The surface this binder covers on its target, a HIT domain-containing protein, is a short helix near the N-terminus, the loop that follows it, and a neighbouring patch rich in acidic side chains. The binder is an antibody Fv with a heavy chain (HC) and a light chain (LC), each numbered sequentially. All structures here are computed, and designs are judged by prediction, with no affinity measured.

Target: MKDCIFCKIIAGEVPSEKAHHEDERIVSFPDAHPVQPGHTLVVPAKHYQWFWELPDDLANDLFKVARTLARSLKEKTGADYIQLSIVGKDVPHVHLHLIPRFTKDNPPAV

Starting design: VH: QVQLVQSGAEVKKPGSSVKVSCKASGGSFVRLAIHWVRQAPGQGLEWIGRIVAIYDDINYNQKFKGRATITADKSTSTAYMELSSLRSEDTAVYYCARFKYYVDSIEAYWGQGTLVTVSS VL: QIQLTQSPSSLSASVGDRVTITCSASSSIDYLYWYQQKPGKAPKAWIYYNNKLKSGVPSRFSGSGSGTDYTLTISSLQPEDFATYYCQQYEDSLMTFGGGTKVEIK

Predicted complex (target, then binder):
């Protein structure tokens, strides 16, 4: 979409970090304002505002890519676990957050 | 490795149209922007427009609105630029190009160019 | 659309000379790019983000400027620097090029 910053990043039209994962349907890149070192976004190339609007096959593949990246990220960062979050308020384009977490961290309660 | 392979040279009469193709391989065709740029003999570079195929998102240089039509065929990974109502001033090499902007580098890939000659 | 005015349109200089090329934008831009083009070849990315050299570009090249006024400088011209240089910008996904500067060796 013309006014979506993630669409512009995915199309290679604005300066962005090199992707951690990149295929025709899914791109992963670092969060610009990381909660922790290694904070990573997993993003569908097509513009969907909310995760419940995703086609089933794309939603499944996003989760598969997120799981693969989470295992790598945990090993690379030495985190105790990886937090998965979908928020979507600030950028209206589905993005999965992968956040390295350590025992001393106090993420928001669910 | 990114490659952009264009259709061959064309000779056209004034008032006709030309459609140049650009087949992309390597990297993503559907989500990355494809640009069209021309260069008349002895002249500078002139941007025509670009398409992002996944959205059918097309921007044109205002100079070419109404004459240029940029399209894409996702099934063949091929972009097209059609220029209508040709004049002798449209004689140029037409390039397709892909630009990828990174925080610490850029990547610029150009097709080999297509010479379009407009003569009576 | 943002117009780029490049100056001079051509110049002749000797090996070892300092060469300066200017590019002025009709309104402020964040990033200016420079391309080098030799006859019969597609342009090559040369300087990006105002002042960063593309890998393999000799250190005698430099870029400077911000806002509307930008400069490409060659500190000591070499025979292989004979080419045409273009500035380029891409604000709001609307690209423009400068008119080009042809650098000829005397």
């Amino acid at each position: 979409m013309k006014d979506c910053i993630f669409c512009k990043i995915i199309a290679g039209e604005v300066p962005s970090e090199k992707a951690h994962h990149e295929d025709e349907r899914i791109v992963s890149f670092p969060d610009a304002h990381p909660v922790q070192p290694g904070h990573t976004l997993v993003v569908p190339a097509k513009h969907y505002q909310w995760f419940w609007e995703l086609p089933d096959d794309l939603a499944n593949d996003l989760f598969k890519v997120a799981r693969t990246l989470a295992r790598s990220l945990k090993e690379k960062t030495g985190a105790d676990y990886i937090q998965l979050s979908i928020v979507g308020k600030d950028v209206p384009h589905v993005h999965l957050h992968l956040i390295p977490r350590f025992t001393k961290d106090n993420p928001p309660a669910v | 490795q990114v490659q952009l392979v264009q259709s061959g040279a064309e000779v056209k009469k004034p008032g006709s149209s030309v459609k140049v193709s650009c087949k992309a391989s390597g990297g993503s065709f559907v989500r990355l922007a494809i640009h069209w740029v021309r260069q008349a003999p002895g002249q500078g570079l002139e941007w025509i427009g670009r398409i992002v195929a996944i959205y059918d998102d097309i921007n044109y240089n205002q100079k070419f609105k109404g004459r240029a039509t940029i399209t894409a065929d996702k099934s063949t990974s091929t972009a097209y630029m059609e220029l209508s109502s040709l004049r002798s001033e449209d004689t140029a090499v037409y390039y397709c190009a892909r630009f990828k902007y990174y925080v610490d580098s850029i990547e610029a890939y150009w097709g080999q160019g297509t010479l379009v000659t407009v003569s009576s | 659309q943002i117009q780029l005015t490049q100056s001079p349109s051509s110049l002749s200089a000797s090996v070892g000379d300092r060469v300066t090329i200017t590019c002025s934008a009709s309104s402020s831009i964040d990033y200016l790019y420079w391309y080098q083009q030799k006859p019969g070849k597609a342009p090559k990315a040369w300087i990006y983000y105002n002042n960063k050299l593309k890998s393999g570009v000799p250190s005698r090249f430099s870029g400077s400027g911000s806002g509307t006024d930008y400069t490409l400088t060659i500190s000591s011209l070499q025979p292989e620097d004979f080419a045409t240089y273009y500035c380029q910008q891409y604000e709001d996904s609307l690209m423009t090029f400068g008119g080009g500067t042809k650098v000829e060796i005397k």

At the start, HC R31 and HC K100 form salt bridges with target E22, while HC R50, LC Y90 and LC S93 surround target E13. CDR-H3 runs along the target loop from G12 to K18. Each design is built on the baseline, the best design so far, and compared with it.

What does HC F99->P do at the base of CDR-H3?

Result: Predicted affinity falls sharply. The phenylalanine only grazes target G12, yet with proline the antibody cannot be placed reliably. Proline restricts the backbone and lacks an amide hydrogen, so it may distort the loop that follows. The baseline stays.

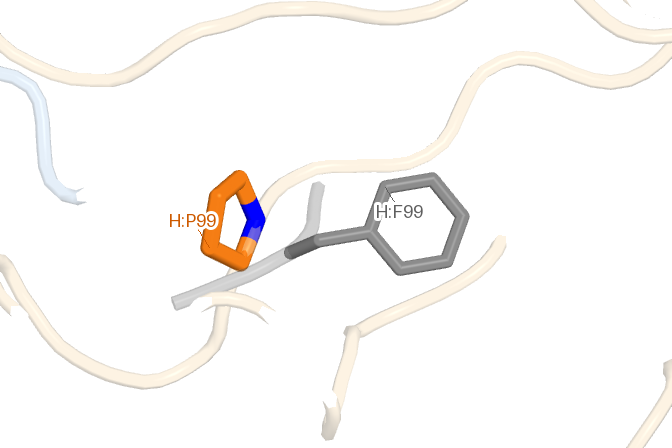
HC F99->P laid onto the earlier pose, with the old side chain gray and the new one orange; target residues, blue in close-ups, are too distant to be drawn here. Each close-up shows one of several predicted models, with close polar atoms joined by dashes; the text counts only contacts that most of the models share.

How does a design with HC F29->K and HC A33->Y in CDR-H1 fare?

Result: It is a poorer predicted binder, with no dependable pose, and is dropped. In the baseline, HC F29 brushes target E24, while HC A33 rests on target E13 and shares a backbone hydrogen bond with target A11. Tyrosine may be too bulky for so close an approach, though losing the phenylalanine could also unsettle the loop.

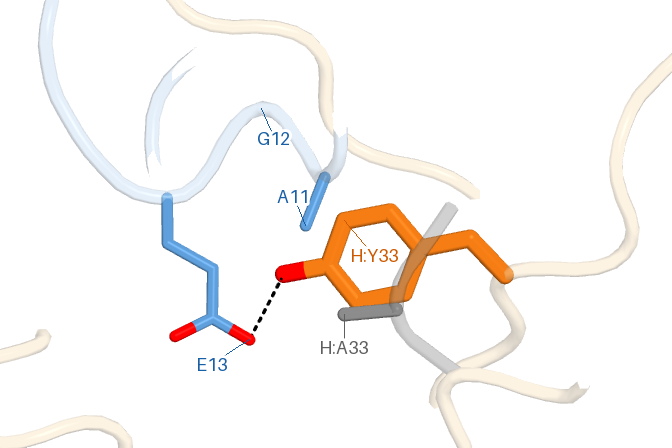
HC A33->Y beside target A11, G12 and E13.

What about HC R50->P in CDR-H2 with HC S105->A in CDR-H3?

Result: Predicted affinity is about level, and the baseline stands. The arginine's salt bridge to target E13 disappears, along with the LC S93 hydrogen bond to that glutamate and a faint contact between HC S105 and target K18. HC H35 gains a hydrogen bond to target E13, which may compensate.

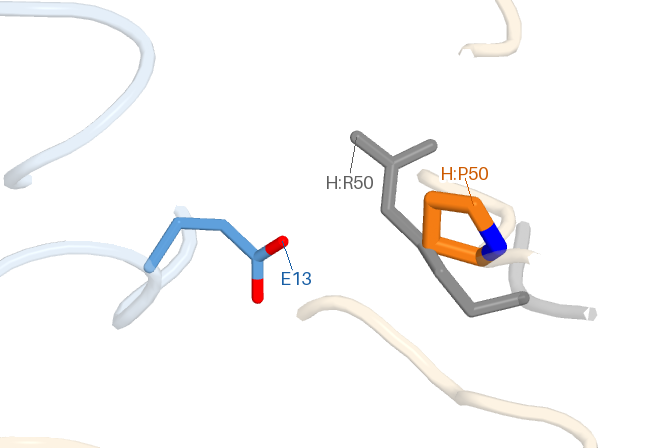
HC R50->P with target E13.

What follows from HC S28->T in CDR-H1 and LC Y90->N in CDR-L3?

Result: Little change is expected, and neither is kept. Threonine trades the serine's hydrogen bond to target E24 for packing against target D23 and E24, while the HC F29 and V30 backbones gain bonds to that glutamate. Asparagine gives up the tyrosine's hydrogen bond and packing at target E13. The gains and losses may cancel.

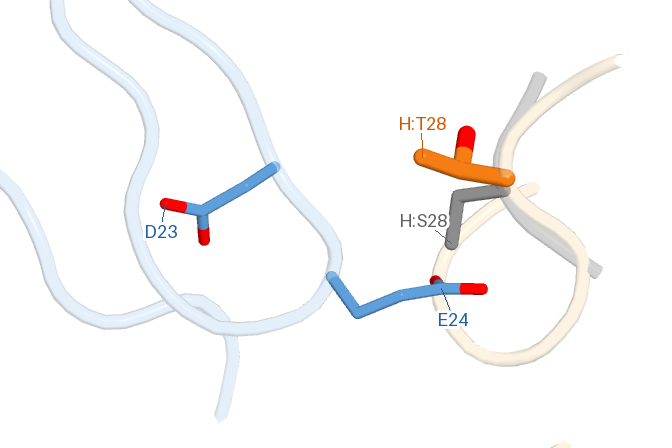
HC S28->T near target D23 and E24.

What happens with HC R31->D in CDR-H1 and HC I54->D in CDR-H2?

Result: The pair is expected to hurt badly and is discarded, its pose uncertain. Besides pairing with target E22, the arginine bonds to the backbone of target I10 and D23 and lies against target I10, V27 and A45. The isoleucine covers target A45 and K46. Short, negative aspartates probably lose this packing and face repulsion from the acidic patch, but their separate effects are unknown.

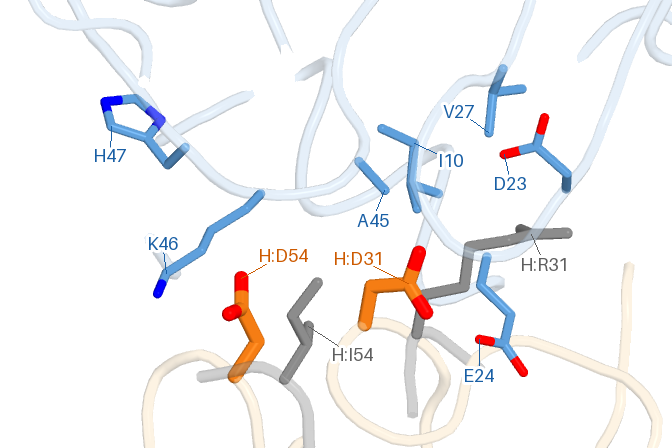
HC R31->D and HC I54->D among target I10, D23, E24, V27, A45, K46 and H47.

How do HC S28->R in CDR-H1 and HC I58->R in CDR-H2 compare with the baseline?

Result: Predicted affinity holds steady, so neither is adopted. HC R28 forms a salt bridge with target E22 and bonds to target E24 through its backbone, while position 58 has no lasting contact before or after. Target E22 already has positive partners, so another may add little.

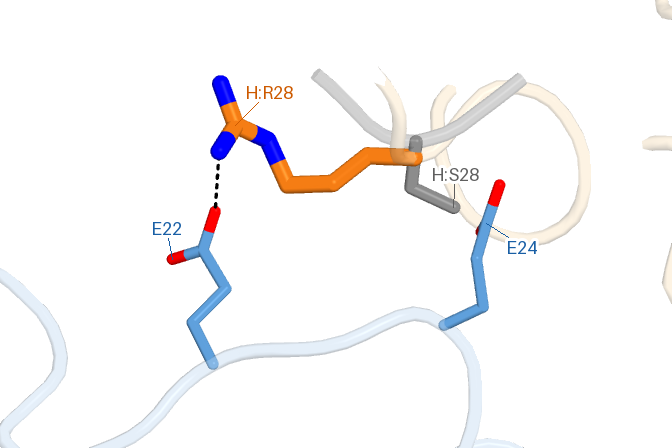
HC S28->R with target E22 and E24.

What is the effect of HC Y55->F in CDR-H2 plus HC Y102->D in CDR-H3?

Result: This is a far poorer predicted binder, lacking a reliable pose, and the baseline remains. Phenylalanine removes the hydroxyl with which HC Y55 can bond to the target A45 backbone. Aspartate removes the ring that lies against target K18 and adds negative charge near an acidic surface. Either mutation could be responsible.

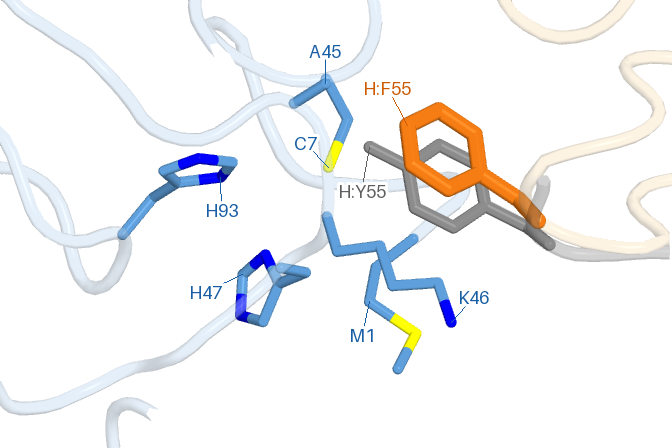
HC Y55->F among target M1, C7, A45, K46, H47 and H93.

What does HC I58->L do in CDR-H2?

Result: It is expected to be neutral and is not retained. Where isoleucine has no stable contact, leucine just reaches target K2, and neighbouring HC N59 gains a hydrogen bond to that lysine. Contacts at this edge of the site seem to count for little.

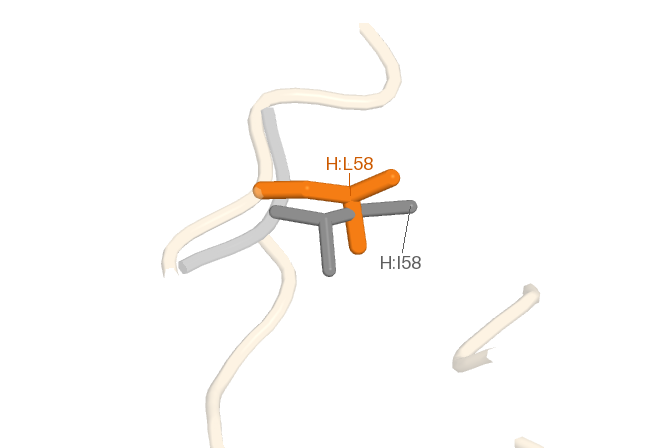
HC I58->L, with no target residue near enough to be drawn.

And HC Y102->H in CDR-H3?

Result: Predicted affinity scarcely moves, leaving the baseline in place. Histidine lies against target K18 as tyrosine does, although the backbone bond between HC A33 and target A11 is lost. A flat ring along the lysine's hydrocarbon stem may be what this position needs.

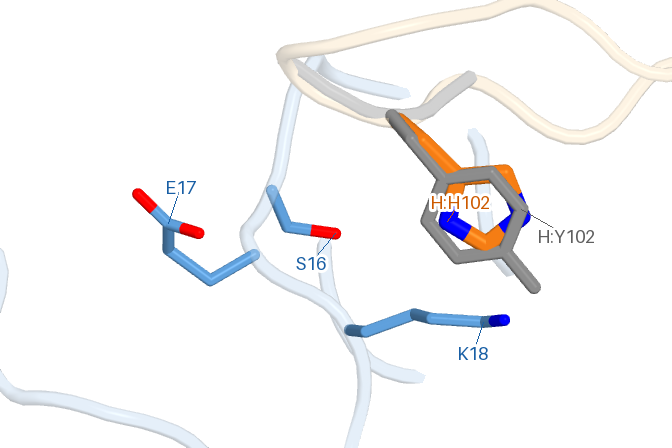
HC Y102->H beside target S16, E17 and K18.

How does HC V103->T in CDR-H3 fare?

Result: The design is a comparable predicted binder, so valine stays. Threonine keeps the backbone bond to target S16 and adds hydrogen bonds to target S16 and E17, but loses valine's packing against target P15 and S16. The new bonds may only repay that loss and the cost of taking a hydroxyl out of water.

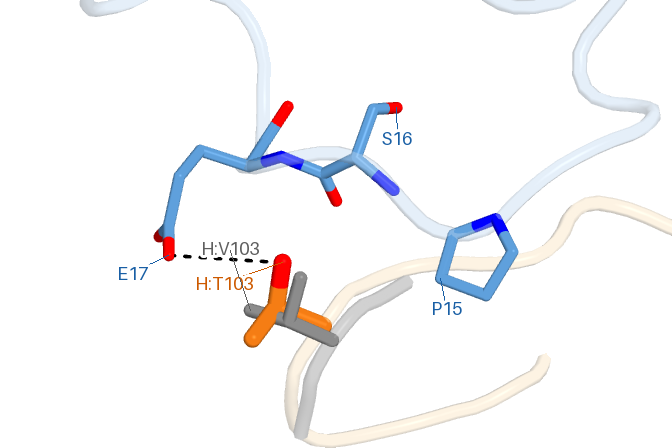
HC V103->T along target P15, S16 and E17.

What comes of HC Y55->V in CDR-H2?

Result: Predicted affinity is about the same, and the mutation is left behind. Valine gives up the packing against target C7 and K46 and the bond to the target A45 backbone, making only glancing contacts, while HC V30 settles against target E24. This tolerance suggests, without proving, that HC Y102->D is the costlier half of the earlier pair with HC Y55->F.

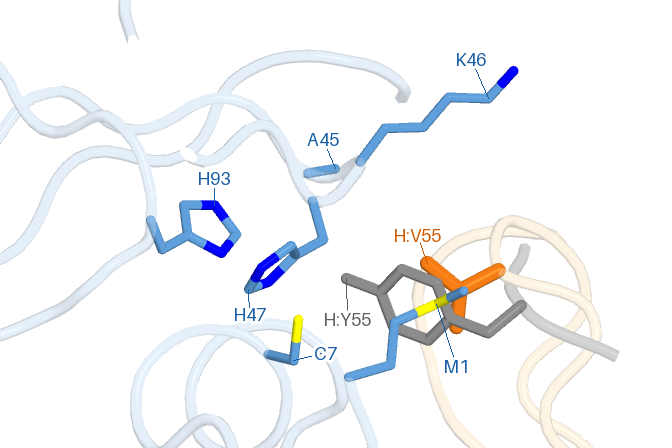
HC Y55->V among target M1, C7, A45, K46, H47 and H93.

What does LC Y49->F do in CDR-L2?

Result: Predicted affinity rises, and this design becomes the baseline. Both rings sit against target P15, a suitable partner for an aromatic face. HC N59 gains a hydrogen bond to target K2, but that bond also appears with HC I58->L to no benefit, so the contacts do not explain the gain.

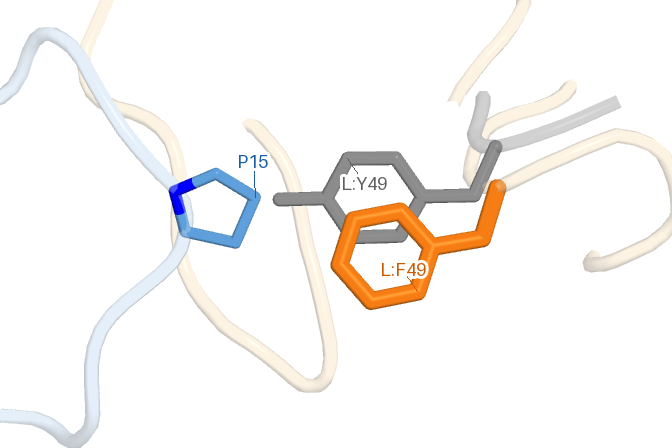
LC Y49->F beside target P15.

What about LC Y31->A in CDR-L1 with LC Y90->V in CDR-L3?

Result: Together they are expected to hurt, so both tyrosines stay. Alanine no longer reaches target P15, and valine loses the hydrogen bond and packing at target E13. Baseline contacts of HC Y55 with target H47 and HC D57 with target K2 also vanish. The smaller side chains probably leave the target loop less supported.

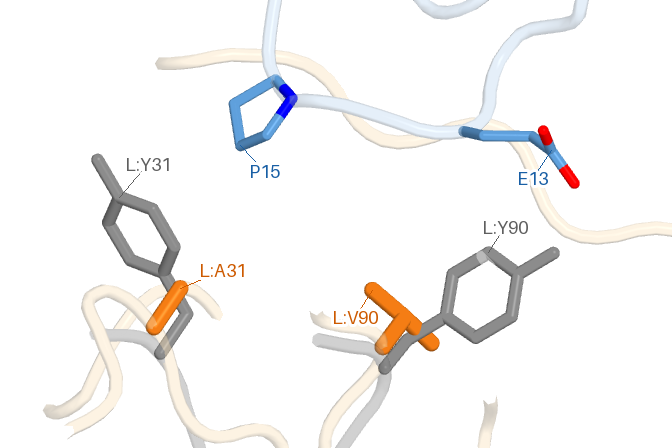
LC Y90->V and LC Y31->A with target E13 and P15.

How does CDR-H3 respond to HC K100->R and HC Y102->F?

Result: The design is a better predicted binder, and both mutations join LC Y49->F in the baseline. The contacts persist, with position 100 forming a salt bridge to target E22 and position 102 lying against target K18. Arginine's broad charged group may suit the carboxylate better, or the less polar ring may suit the lysine stem, but neither is tested alone.

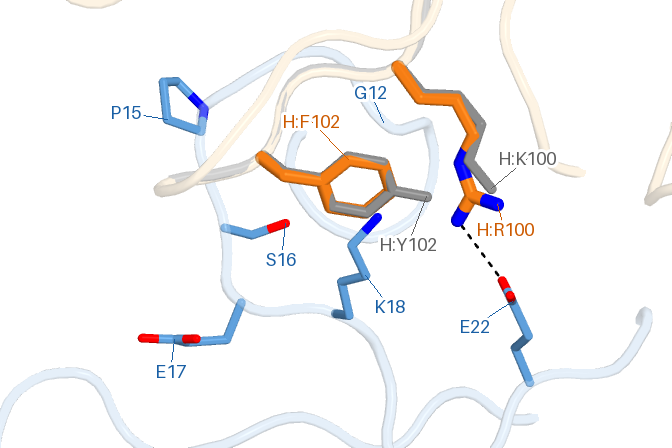
HC K100->R and HC Y102->F with target G12, P15, S16, E17, K18 and E22.

What is the effect of HC I106->V in CDR-H3?

Result: Predicted affinity is essentially unchanged, as is the baseline. Neither side chain has a lasting contact with the target, so trimming a methyl group here plausibly goes unnoticed.

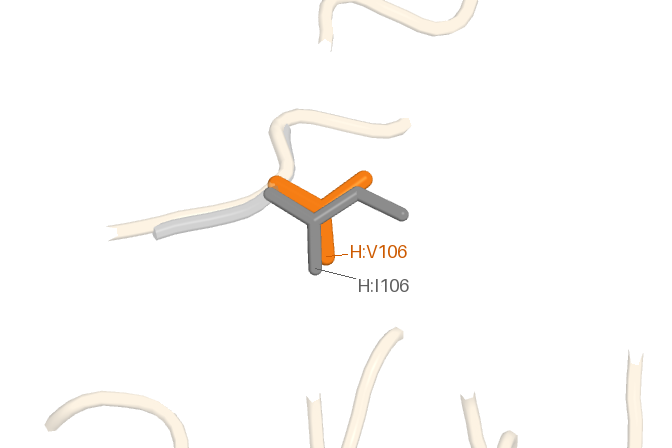
HC I106->V, with no target residue close enough to show.

What happens with HC L32->V in CDR-H1 and HC D104->Y in CDR-H3?

Result: Predicted affinity falls, and the pair is set aside. Leucine rests against target A11, whereas the shorter valine only skims target I10 and A11. Tyrosine makes fuller contact with target K18 than aspartate does, but HC Y101 loses its packing against target V14, and HC D57 comes near the similarly charged target E13. Looser packing and repulsion may outweigh the new contact.

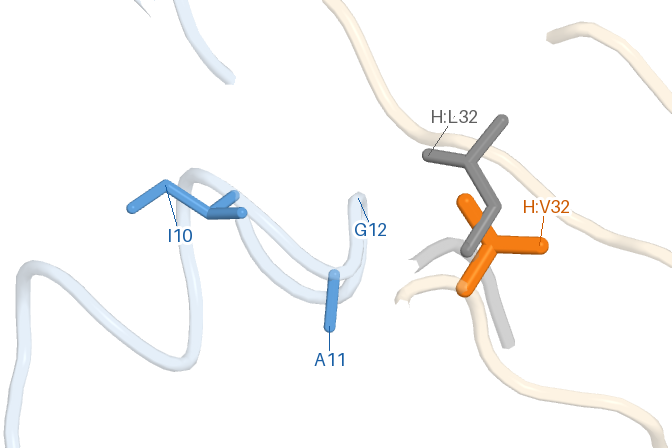
HC L32->V near target I10, A11 and G12.

What follows from HC Y101->S and HC F102->T in CDR-H3?

Result: Predicted affinity falls steeply and no trustworthy pose emerges, so the baseline holds. HC Y101 spreads over target E13, V14 and P15 while its backbone bonds to target G12 and S16, and HC F102 covers target K18. Small polar residues could in principle keep the backbone bonds, which suggests that one or both rings help hold the loop in place.

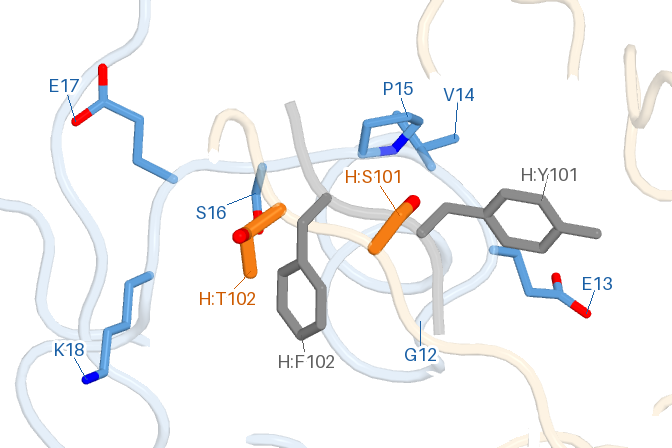
HC Y101->S and HC F102->T along target G12 through K18.

How does HC F99->I in CDR-H3 fare with the reversal LC F49->Y in CDR-L2?

Result: The combination is expected to help and becomes the baseline. Isoleucine grazes target G12 as phenylalanine does, and the restored tyrosine still lies against target P15. Target E24 exchanges its hydrogen bond with HC S28 for one with the HC F29 backbone and gains packing from HC R31, while HC Y55 loses a bond to the target H47 backbone. Since LC Y49->F helps on its own in the earlier prediction, isoleucine may be adjusting how the loops sit, but no design isolates it.

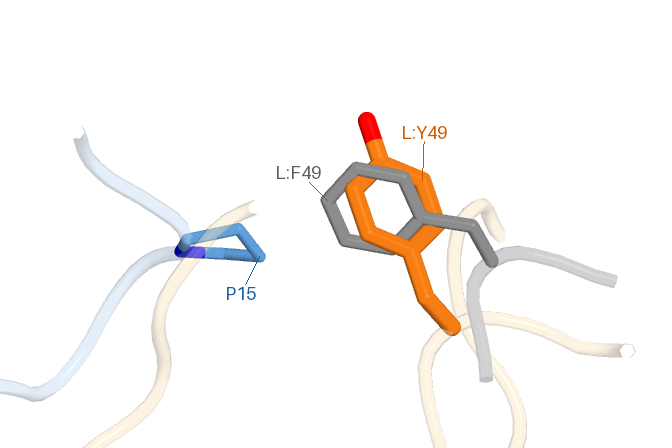
LC F49->Y beside target P15.

This design is the best overall and a far better predicted binder than the start. It carries HC F99->I, HC K100->R and HC Y102->F, with the original light chain.

Final design: VH: QVQLVQSGAEVKKPGSSVKVSCKASGGSFVRLAIHWVRQAPGQGLEWIGRIVAIYDDINYNQKFKGRATITADKSTSTAYMELSSLRSEDTAVYYCARIRYFVDSIEAYWGQGTLVTVSS VL: QIQLTQSPSSLSASVGDRVTITCSASSSIDYLYWYQQKPGKAPKAWIYYNNKLKSGVPSRFSGSGSGTDYTLTISSLQPEDFATYYCQQYEDSLMTFGGGTKVEIK

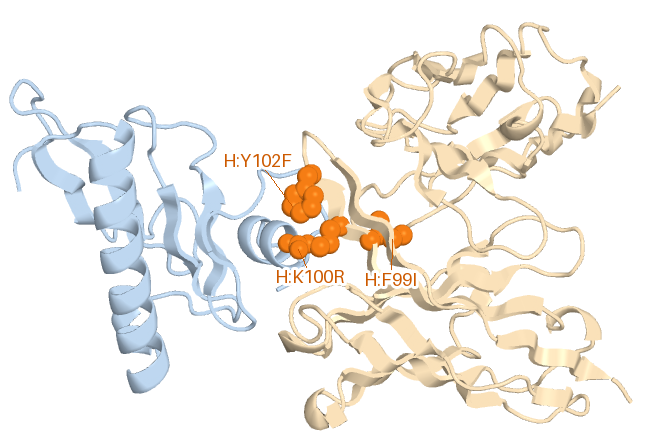
The whole final complex, with the target pale blue, the binder pale orange and the side chains that differ from the start as orange spheres.

What does this target want from a binder?

The predictions favor arginines at HC 31 and HC 100 facing target E22, and a CDR-H3 whose backbone pairs with target G12 and S16. They favor rings along that target loop: tyrosine at HC 101, phenylalanine or another aromatic at HC 102 against target K18, and aromatics at LC 31 and LC 49 around target P15. The best design also keeps leucine at HC 32 and a small alanine at HC 33 against target A11, with isoleucine at HC 99. Target E13 takes hydrogen-bond donors, though their identity can vary, and HC 28, 55, 58, 103 and 106 tolerate some change.

The predictions argue against proline at HC 99. On the less direct evidence of paired mutations, they also disfavor aspartates at HC 31, 54 and 102, bulk at HC 33, a shorter side chain at HC 32, and stripping away the rings that cradle the target loop.